# Interface swaps in a nanobody designed against a cyanobacterial oxidoreductase

## The starting design

The starting design was a 113-residue nanobody (VHH) directed at an SDR family NAD(P)-dependent oxidoreductase from Nostocales. The target sequence may represent only one domain of that protein.

Target sequence: MESKTALVTGGNRGIGFAIAQGLLKEGYEVIISARSLEKAKQASEKLQTFGKVTHIELDISNDQSIDQAVETLNKSIDRLDVLINNAGIYPDHNVNILTISRDLLNSGVNTNTFGVIRMVQAFLPLLEKSQDARIINVSSGMGALDGLTTTAPSYCLSKLALNGATIMLAEALRSQRIAVNAMCPGWVKTDMGGESAPR

Starting nanobody: EVQLVESGGGVVQPGGSLRLSCVASRIPFGPYLMAWYRQTPGNQRDWLATIIDDDEINYADSVKGRFTVSRDNAKNTVYLQMNSLRPEDTALYYCRDLDTAYWGQGTLVTVSS

Co-folded model of the target and the binder:
């Protein structure tokens, strides 16, 4: 049976690394990305014992970097079956909503929300070649409306907006039969594609 | 559901040290984005430190140089080493998993003569 291909952004550490490992154990061929090529390479070397893994450099806050990643992958894969949008930043650890600068607000949304939207746009041609493509946007409980406080507004608002973008992307891609879902870490096993939900 | 349990609080004299633990359970991947907070009566919880994996740690100015965060991934535990404690460090100390936004129940630290 032809194995499925997944891209995990920010797969070099943390939850992204764990998702990549789980997908490899389920028989996926996995591409991981990081903003640092060296860190992406080091992580892929650790993951090789679990299956076929490759790595790319990718900064989702930069549209040219995204476009270059698409060009690179078009040369090596025929389709993309799973896109895990996990790359993100947490730029404002102890910043209050009444004092945060516009630039710091922009940084969170530019990566965590707009970067994810652009990733979906750029990879859509590869996703459309799959029979059952899935897009999983890794969000956070910090972005839930009922959990918002006065701190970390760039991160929290960017993840809230990502949840909204996920709904909009799911609606837009329904006719192409591409499923789009958010995943919050700590979920109990869910119906997310392929029964390989990594949480 | 994720569960976070803090421990290690107690009574200590000024200048003393304590090590707090935060044990995370029912987490399939481990607690990768974690923070420590503290709260005095009548006030909001104050952020103290955030750890992302083992290689990015940020501290509030009020505790920098005195408090150190570390992690033991094999035990799903994050630690707060508190040195040179002062009476104003008296508070209820919480850990938080920033991926799920879940809080622990807290552990009390009292610094008094």
């Amino acid at each position: 049976m032809e194995s499925k291909t997944a891209l995990v952004t920010g797969g070099n550490r943390g939850i992204g690394f764990a998702i990549a490992q789980g997908l490899l154990k389920e028989g996926y061929e996995v591409i991981i990305s990081a903003r640092s090529l060296e860190k992406a390479k080091q992580a892929s070397e650790k993951l090789q014992t679990f299956g076929k893994v490759t790595h790319i450099e990718l900064d989702i806050s930069n549209d040219q970097s995204i476009d270059q990643a698409v060009e690179t992958l078009n040369k090596s894969i025929d389709r993309l079956d799973v896109l895990i949008n996990n790359a993100g930043i947490y730029p404002d650890h102890n910043v209050n909503i009444l004092t945060i600068s516009r630039d710091l607000l922009n940084s969170g949304v530019n990566t965590n929300t707009f970067g994810v939207i652009r990733m979906v746009q750029a990879f859509l041609p590869l996703l459309e070649k799959s029979q059952d493509a899935r897009i999983i946007n890794v969000s956070s409980g910090m972005g839930a409306l009922d959990g918002l406080t006065t701190t970390a507004p760039s991160y929290c608002l960017s993840k809230l907006a990502l949840n909204g973008a996920t709904i909009m992307l799911a609606e837009a891609l329904r006719s192409q039969r591409i499923a789009v879902n958010a995943m919050c870490p700590g979920w109990v096993k869910t119906d997310m594609g392929g029964e390989s939900a990594p949480r | 559901e994720v569960q976070l349990v803090e421990s290690g609080g107690g009574v200590v004299q000024p200048g003393g040290s304590l090590r707090l633990s935060c044990v995370a359970s029912r987490i399939p991947f481990g607690p990768y984005l974690m923070a420590w907070y503290r709260q005095t009566p009548g006030n909001q919880r104050d952020w103290l430190a955030t750890i992302i994996d083992d290689d990015e740690i940020n501290y509030a100015d009020s505790v920098k140089g005195r408090f150190t965060v570390s992690r033991d991934n094999a035990k799903n535990t994050v630690y707060l080493q508190m040195n040179s404690l002062r009476p104003e460090d008296t508070a209820l100390y919480y850990c938080r998993d920033l991926d799920t936004a879940y809080w622990g129940q807290g552990t009390l630290v009292t610094v008094s003569s």

Residues are numbered sequentially along each chain, not by an antibody scheme. All structures and all gains or losses in binding were computed, and none was checked by experiment.

All three CDRs met the target. In CDR1, Phe29 lay against target Ala18, Tyr32 against Gly14 and Ile15, and Leu33 against Tyr90. In CDR2, Asp53 and Asp55 formed salt bridges with target Arg13, while Thr50, Asn58 and framework Trp47 gathered around target His93. CDR3 residues 98 to 101 ran along target Ser140, Gly141, Met142 and Pro185, with hydrogen bonds involving the backbone.

Each mutant was built on the current lead, the best design up to that point, and compared with it.

## The loops facing Arg13, Ala18 and Tyr90

F29Y+L33P ranked far worse than the starting design. Both swaps fell in CDR1, where Phe29 had rested on target Ala18 and Leu33 on target Tyr90. The mutant could not be placed reliably on the target, so its contacts were unknown. Proline may have distorted the loop, or the added hydroxyl may have suited a nonpolar patch poorly, but the two effects were not separated.

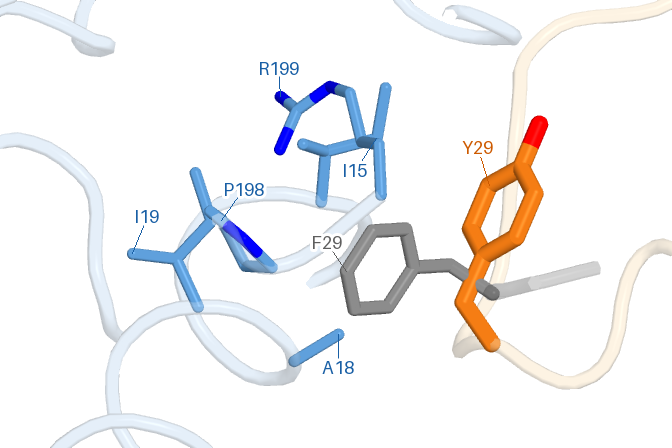
F29Y, laid onto the earlier design's pose near target Ile15, Ala18 and Ile19, with the old side chain gray, the new one orange and target residues blue. These views use one predicted model apiece and draw its polar contacts as dashes; the discussion ignores those that don't recur across predictions.

P28G+D99T left the ranking about unchanged and was not retained. CDR1 Pro28 had no consistent partner, and glycine only grazed target Pro185, Gly186 and Lys189. In CDR3, Thr99 lost the contact with target Ile15 but kept Pro185 and the backbone hydrogen bonds to Ser140 and Gly141. Binder Arg96 also came to rest on target Met142. Main-chain bonds need no particular side chain, which may explain the tolerance.

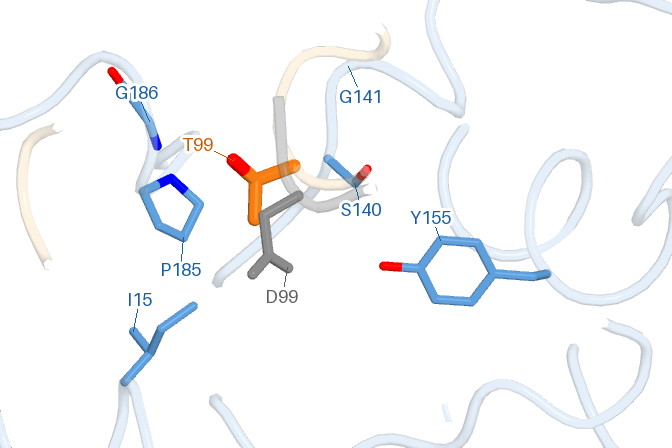
D99T among target Ile15, Ser140, Gly141 and Pro185.

D53E gave a poorer predicted binder. CDR2 Asp53 had both touched target Arg13 and formed a salt bridge with it, whereas glutamate kept only the touch. Since the charge was the same, the extra methylene probably carried the carboxylate out of position.

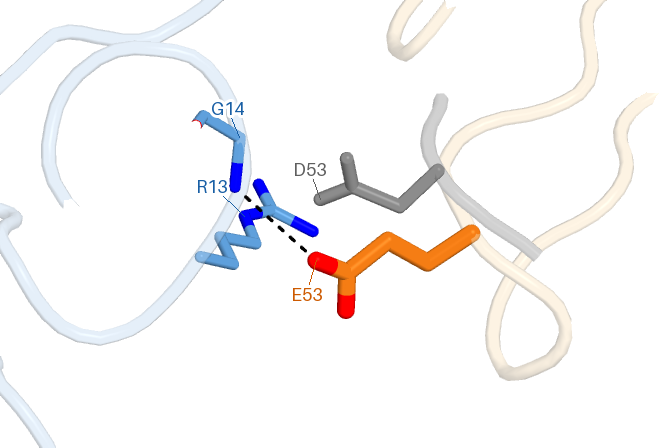
D53E beside target Arg13 and Gly14.

L33F ranked better and became the current lead. In CDR1, Leu33 had reached only target Tyr90, while phenylalanine contacted both Tyr90 and Tyr155. The larger, flat ring plausibly covered more of this aromatic surface than the branched leucine could.

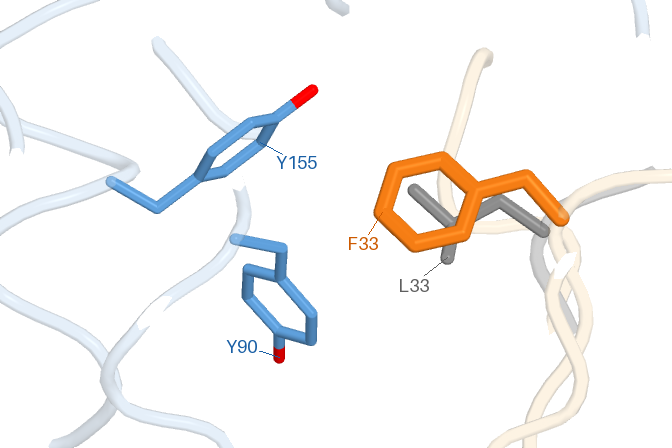
L33F with target Tyr90 and Tyr155.

## The Ser140 and Pro185 region and the adjoining loops

P28L+L98V ranked worse than the Phe33 lead. CDR1 Pro28, which in that lead lay against target Gly186, gave way to a leucine touching Val188 instead. In CDR3, Val98 kept the contacts of Leu98 with target Tyr90 and Met142, retained the backbone hydrogen bond to Ser140 and added Tyr155. These contacts did not account for the decline, and neither swap was tested alone.

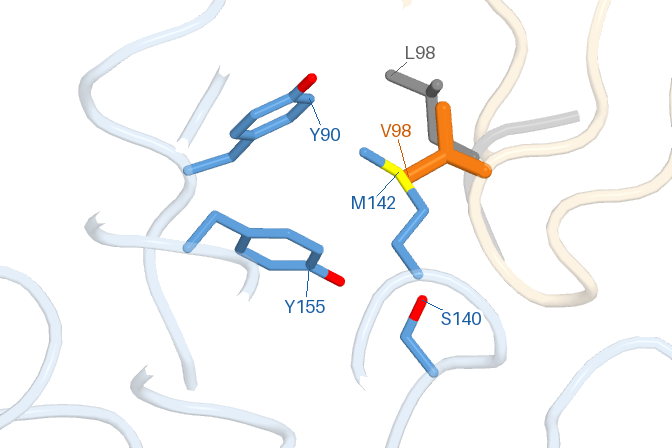
L98V with target Tyr90, Ser140, Met142 and Tyr155.

D54E+D99Y produced a better predicted binder, and both swaps were carried forward in the current lead. CDR2 position 54 had no stable target contact with either acid. In CDR3, Tyr99 preserved the backbone hydrogen bonds to target Ser140 and Gly141 and the contact with Pro185. It also reached Ile15, which Asp99 had not done in the Phe33 lead. An aromatic ring would be expected to suit these nonpolar neighbors better than a carboxylate, although a contribution from D54E could not be excluded.

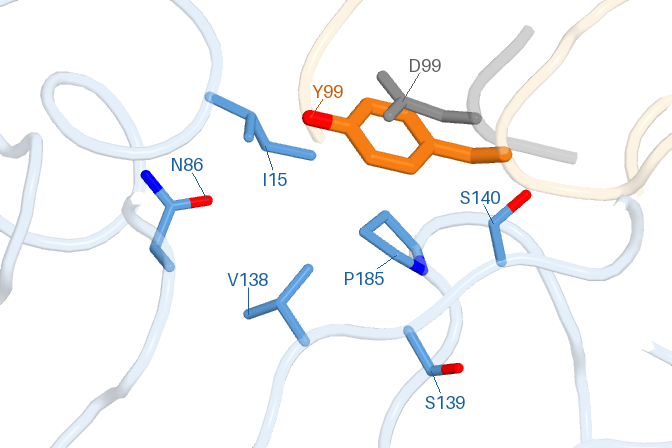
D99Y near target Ile15, Val138, Ser140 and Pro185.

With I52R, the ranking stayed about level and the lead was unchanged. CDR2 Ile52 had leaned on target Tyr90. Arginine instead touched Ile89 and hydrogen-bonded to the backbone of Gly88, while binder Phe29 lost its contact with target Ala18. The new interactions appeared to offset the lost ones.

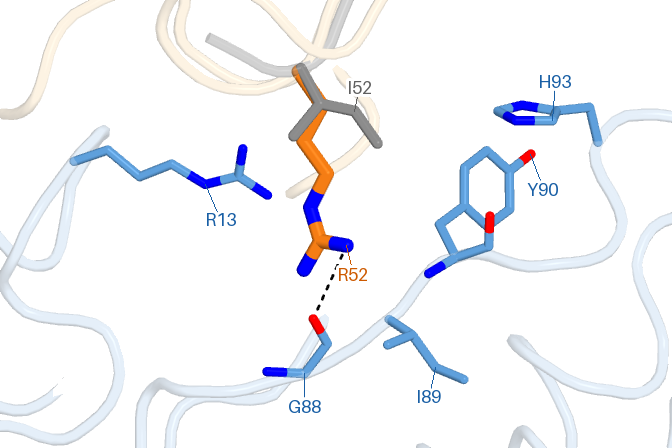
I52R near target Gly88, Ile89 and Tyr90.

Y99F also made no appreciable difference, so tyrosine stayed. Phenylalanine kept the contacts with target Ile15 and Pro185 and the backbone bonds to Ser140 and Gly141. It added Val138, and binder Phe29 picked up target Met183. The tyrosine hydroxyl therefore seemed dispensable at this CDR3 position.

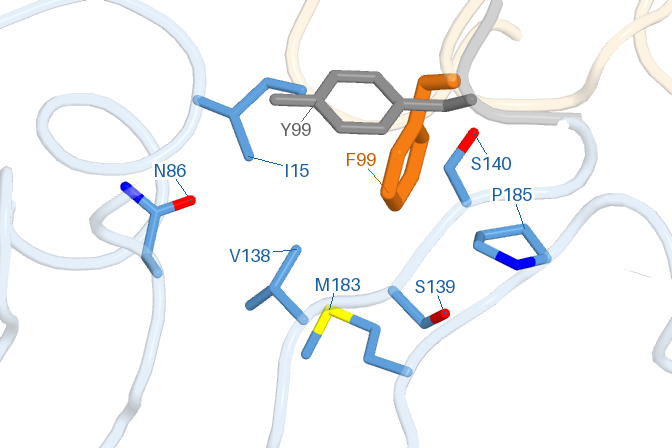
Y99F with target Ile15, Val138, Ser140 and Pro185.

A far poorer predicted binder resulted from T100R+A101G. In CDR3, Thr100 had contacted target Gly186, whereas arginine lay against Pro185. Ala101 had sat snugly against target Gly141 and Met142, which glycine scarcely reached. In CDR2, Ile52 lost target Tyr90 and Asp53 lost Gly14, suggesting a wider shift in the fit. The missing methyl group, a looser backbone or the long charged side chain could each have contributed.

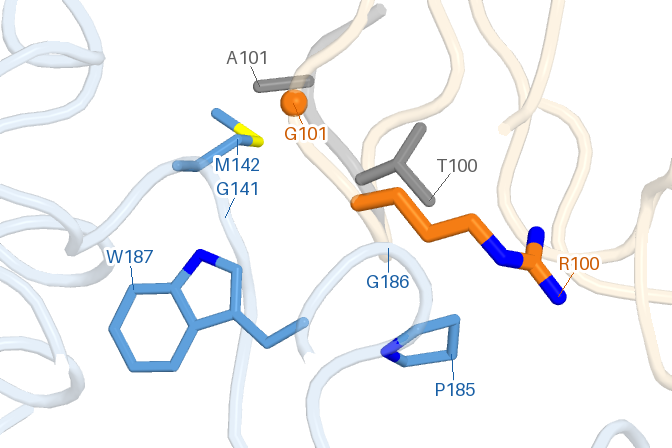
T100R+A101G near target Gly141, Met142, Pro185 and Gly186.

## CDR1 and CDR3 around Gly14 and Ile15

F29W+Y99V ranked worse than the current lead. There, CDR1 Phe29 lay across target Ile15, Ala18 and Ile19, but tryptophan kept only Ile15 and turned to Pro185. Val99 still touched target Ile15 and Pro185 and bonded to Gly141, yet the hydrogen bond to Ser140 disappeared. Binder Asp53 also lost target Gly14. The indole may have been too large for the helical patch, or valine may have seated CDR3 less well.

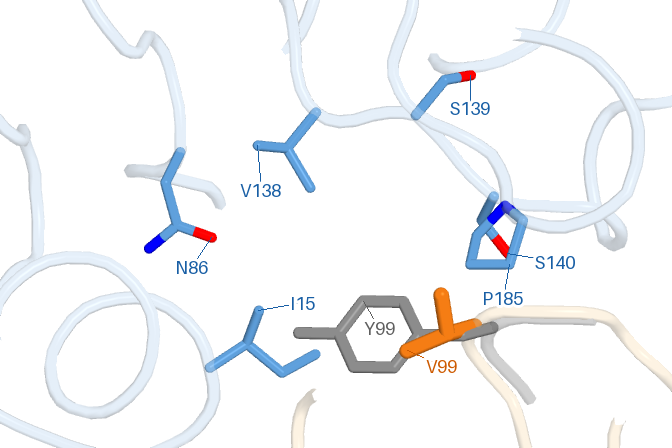
Y99V near target Ile15, Ser140 and Pro185.

Y32A+Y99H was a much poorer predicted binder. CDR1 Tyr32 had covered target Gly14, and alanine made only glancing contact with it. His99 retained the partners of Tyr99, including the backbone bonds. Glycine leaves main chain exposed for a flat ring to rest on, so losing Tyr32 was a plausible cause, though the more polar histidine might also have carried a cost.

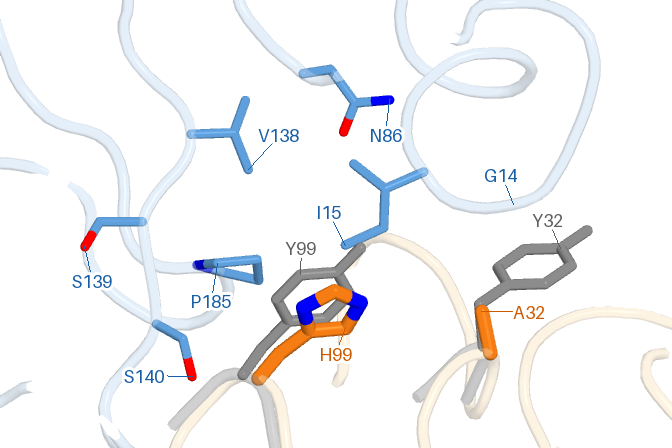
Y32A+Y99H with target Gly14, Ile15, Ser140 and Pro185.

For Y32H+Y102F, the ranking again fell far below the current lead. His32 left target Gly14 for Ile15 and Pro185, while in CDR3 Phe102 made firmer contact with target Trp187 than Tyr102 had. Binder Phe33 lost both target Tyr90 and Tyr155, and Phe29 exchanged Ala18 for Met183. This pattern suggested that CDR1 had been displaced. Both mutants lacking Tyr32 pointed to a role in positioning the loop, but each carried a second swap.

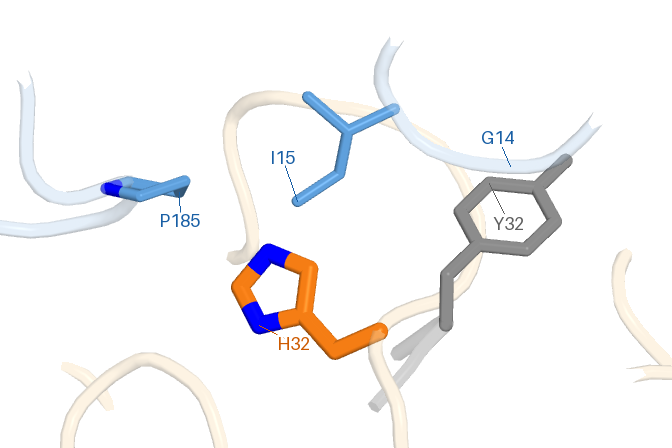
Y32H with target Gly14, Ile15 and Pro185.

## Position 99 and the His93 and Gly186 loops

Y99N on its own ranked worse. Asparagine kept the backbone bonds to target Ser140 and Gly141 and the contact with Pro185, but no longer reached Ile15. Binder Phe29 gained target Met183, evidently without making up the difference. Set beside the neutral Y99F, this result suggested that a large hydrophobic ring added something that the backbone bonds and a small polar side chain could not.

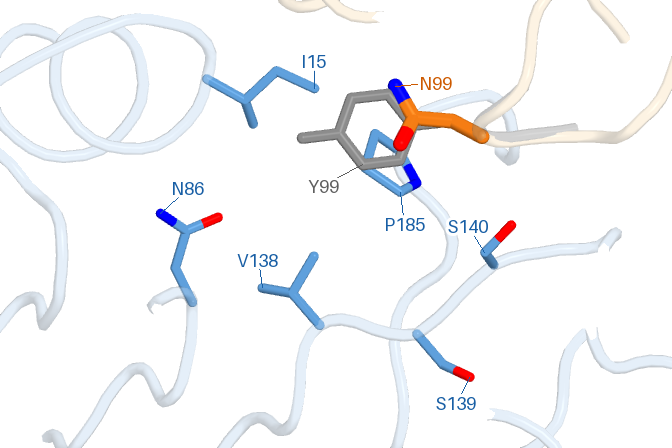
Y99N near target Ile15, Ser140 and Pro185.

T50M+Y99L gave a far poorer predicted binder. CDR2 Thr50 had touched target Tyr90 and His93 and hydrogen-bonded to His93. Methionine kept the nonpolar contacts but lost that bond, and the bond from binder Asn58 to the same histidine vanished too. Leu99 preserved the interactions of Tyr99 and fitted more closely against target Ser140, while binder Pro28 gained target Pro185. Disruption of the polar network at His93 was the more evident explanation, although leucine was never tested alone.

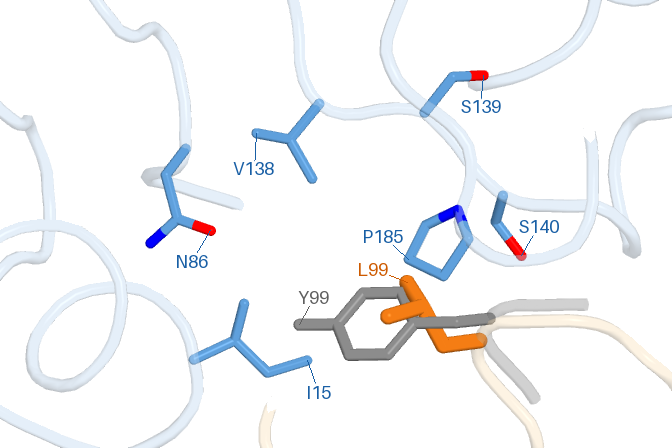
Y99L with target Ile15, Ser140 and Pro185.

Y99F+T100F ranked worse than the current lead. Phe100 touched target Pro185 as well as Gly186, the partner of Thr100. Phe99 kept target Ile15 and the bond to Gly141, but traded Pro185 for Met183 and lost the bond to Ser140. Binder Ile52 and Asp53 lost target Tyr90 and Gly14, respectively. Because Y99F alone had been neutral, the decline pointed to T100F or to the pairing, with adjacent rings perhaps crowding CDR3 out of place.

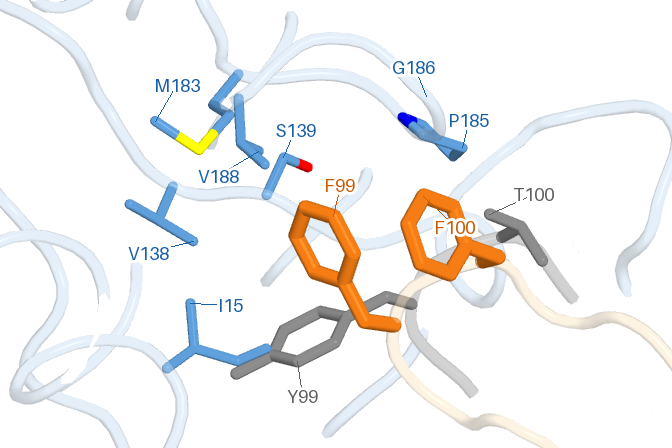
Y99F+T100F near target Ile15, Met183, Pro185 and Gly186.

## The resulting complex

The best design overall carried L33F+D54E+D99Y. It was a far better predicted binder than the starting nanobody, and its interface was modelled with confidence.

Final nanobody: EVQLVESGGGVVQPGGSLRLSCVASRIPFGPYFMAWYRQTPGNQRDWLATIIDEDEINYADSVKGRFTVSRDNAKNTVYLQMNSLRPEDTALYYCRDLYTAYWGQGTLVTVSS

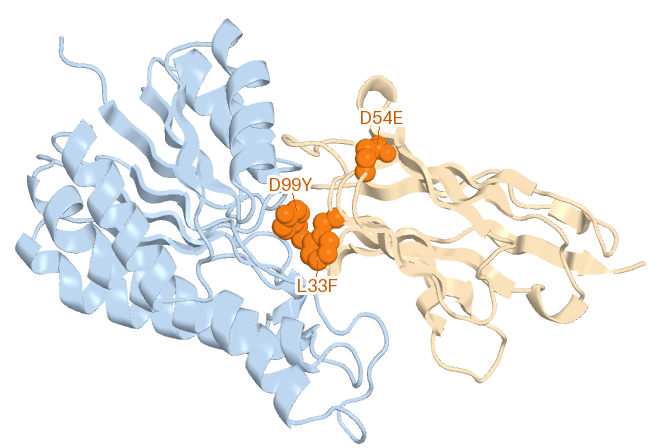
The whole final complex, with the target pale blue, the binder pale orange and the side chains that differ from the start as orange spheres.

## What this target wants from a binder

The predictions favored aromatic side chains at two binder positions: phenylalanine at 33, against target Tyr90 and Tyr155, and tyrosine or phenylalanine at 99, against Ile15 and Pro185. The best design also kept backbone hydrogen bonds from Leu98 and Tyr99 to the target's Ser140 and Gly141 segment. On the polar side, the predictions favored the short Asp53 opposite target Arg13 and, less directly, Thr50 and Asn58 bonded to target His93. Binder position 52 accepted isoleucine or arginine.

Paired swaps gave weaker support for keeping binder Phe29 on the target's Ile15 helix, Tyr32 over Gly14, and the compact Thr100 and Ala101 beside Gly186 and Met142. The changes to avoid on single-swap evidence were glutamate at 53 and asparagine at 99. Proline at 33, bulky residues at 100, glycine at 101 and methionine at 50 appeared only in mutants that ranked worse. Throughout, the predictions gave little reward for a new contact when established ones were lost with it.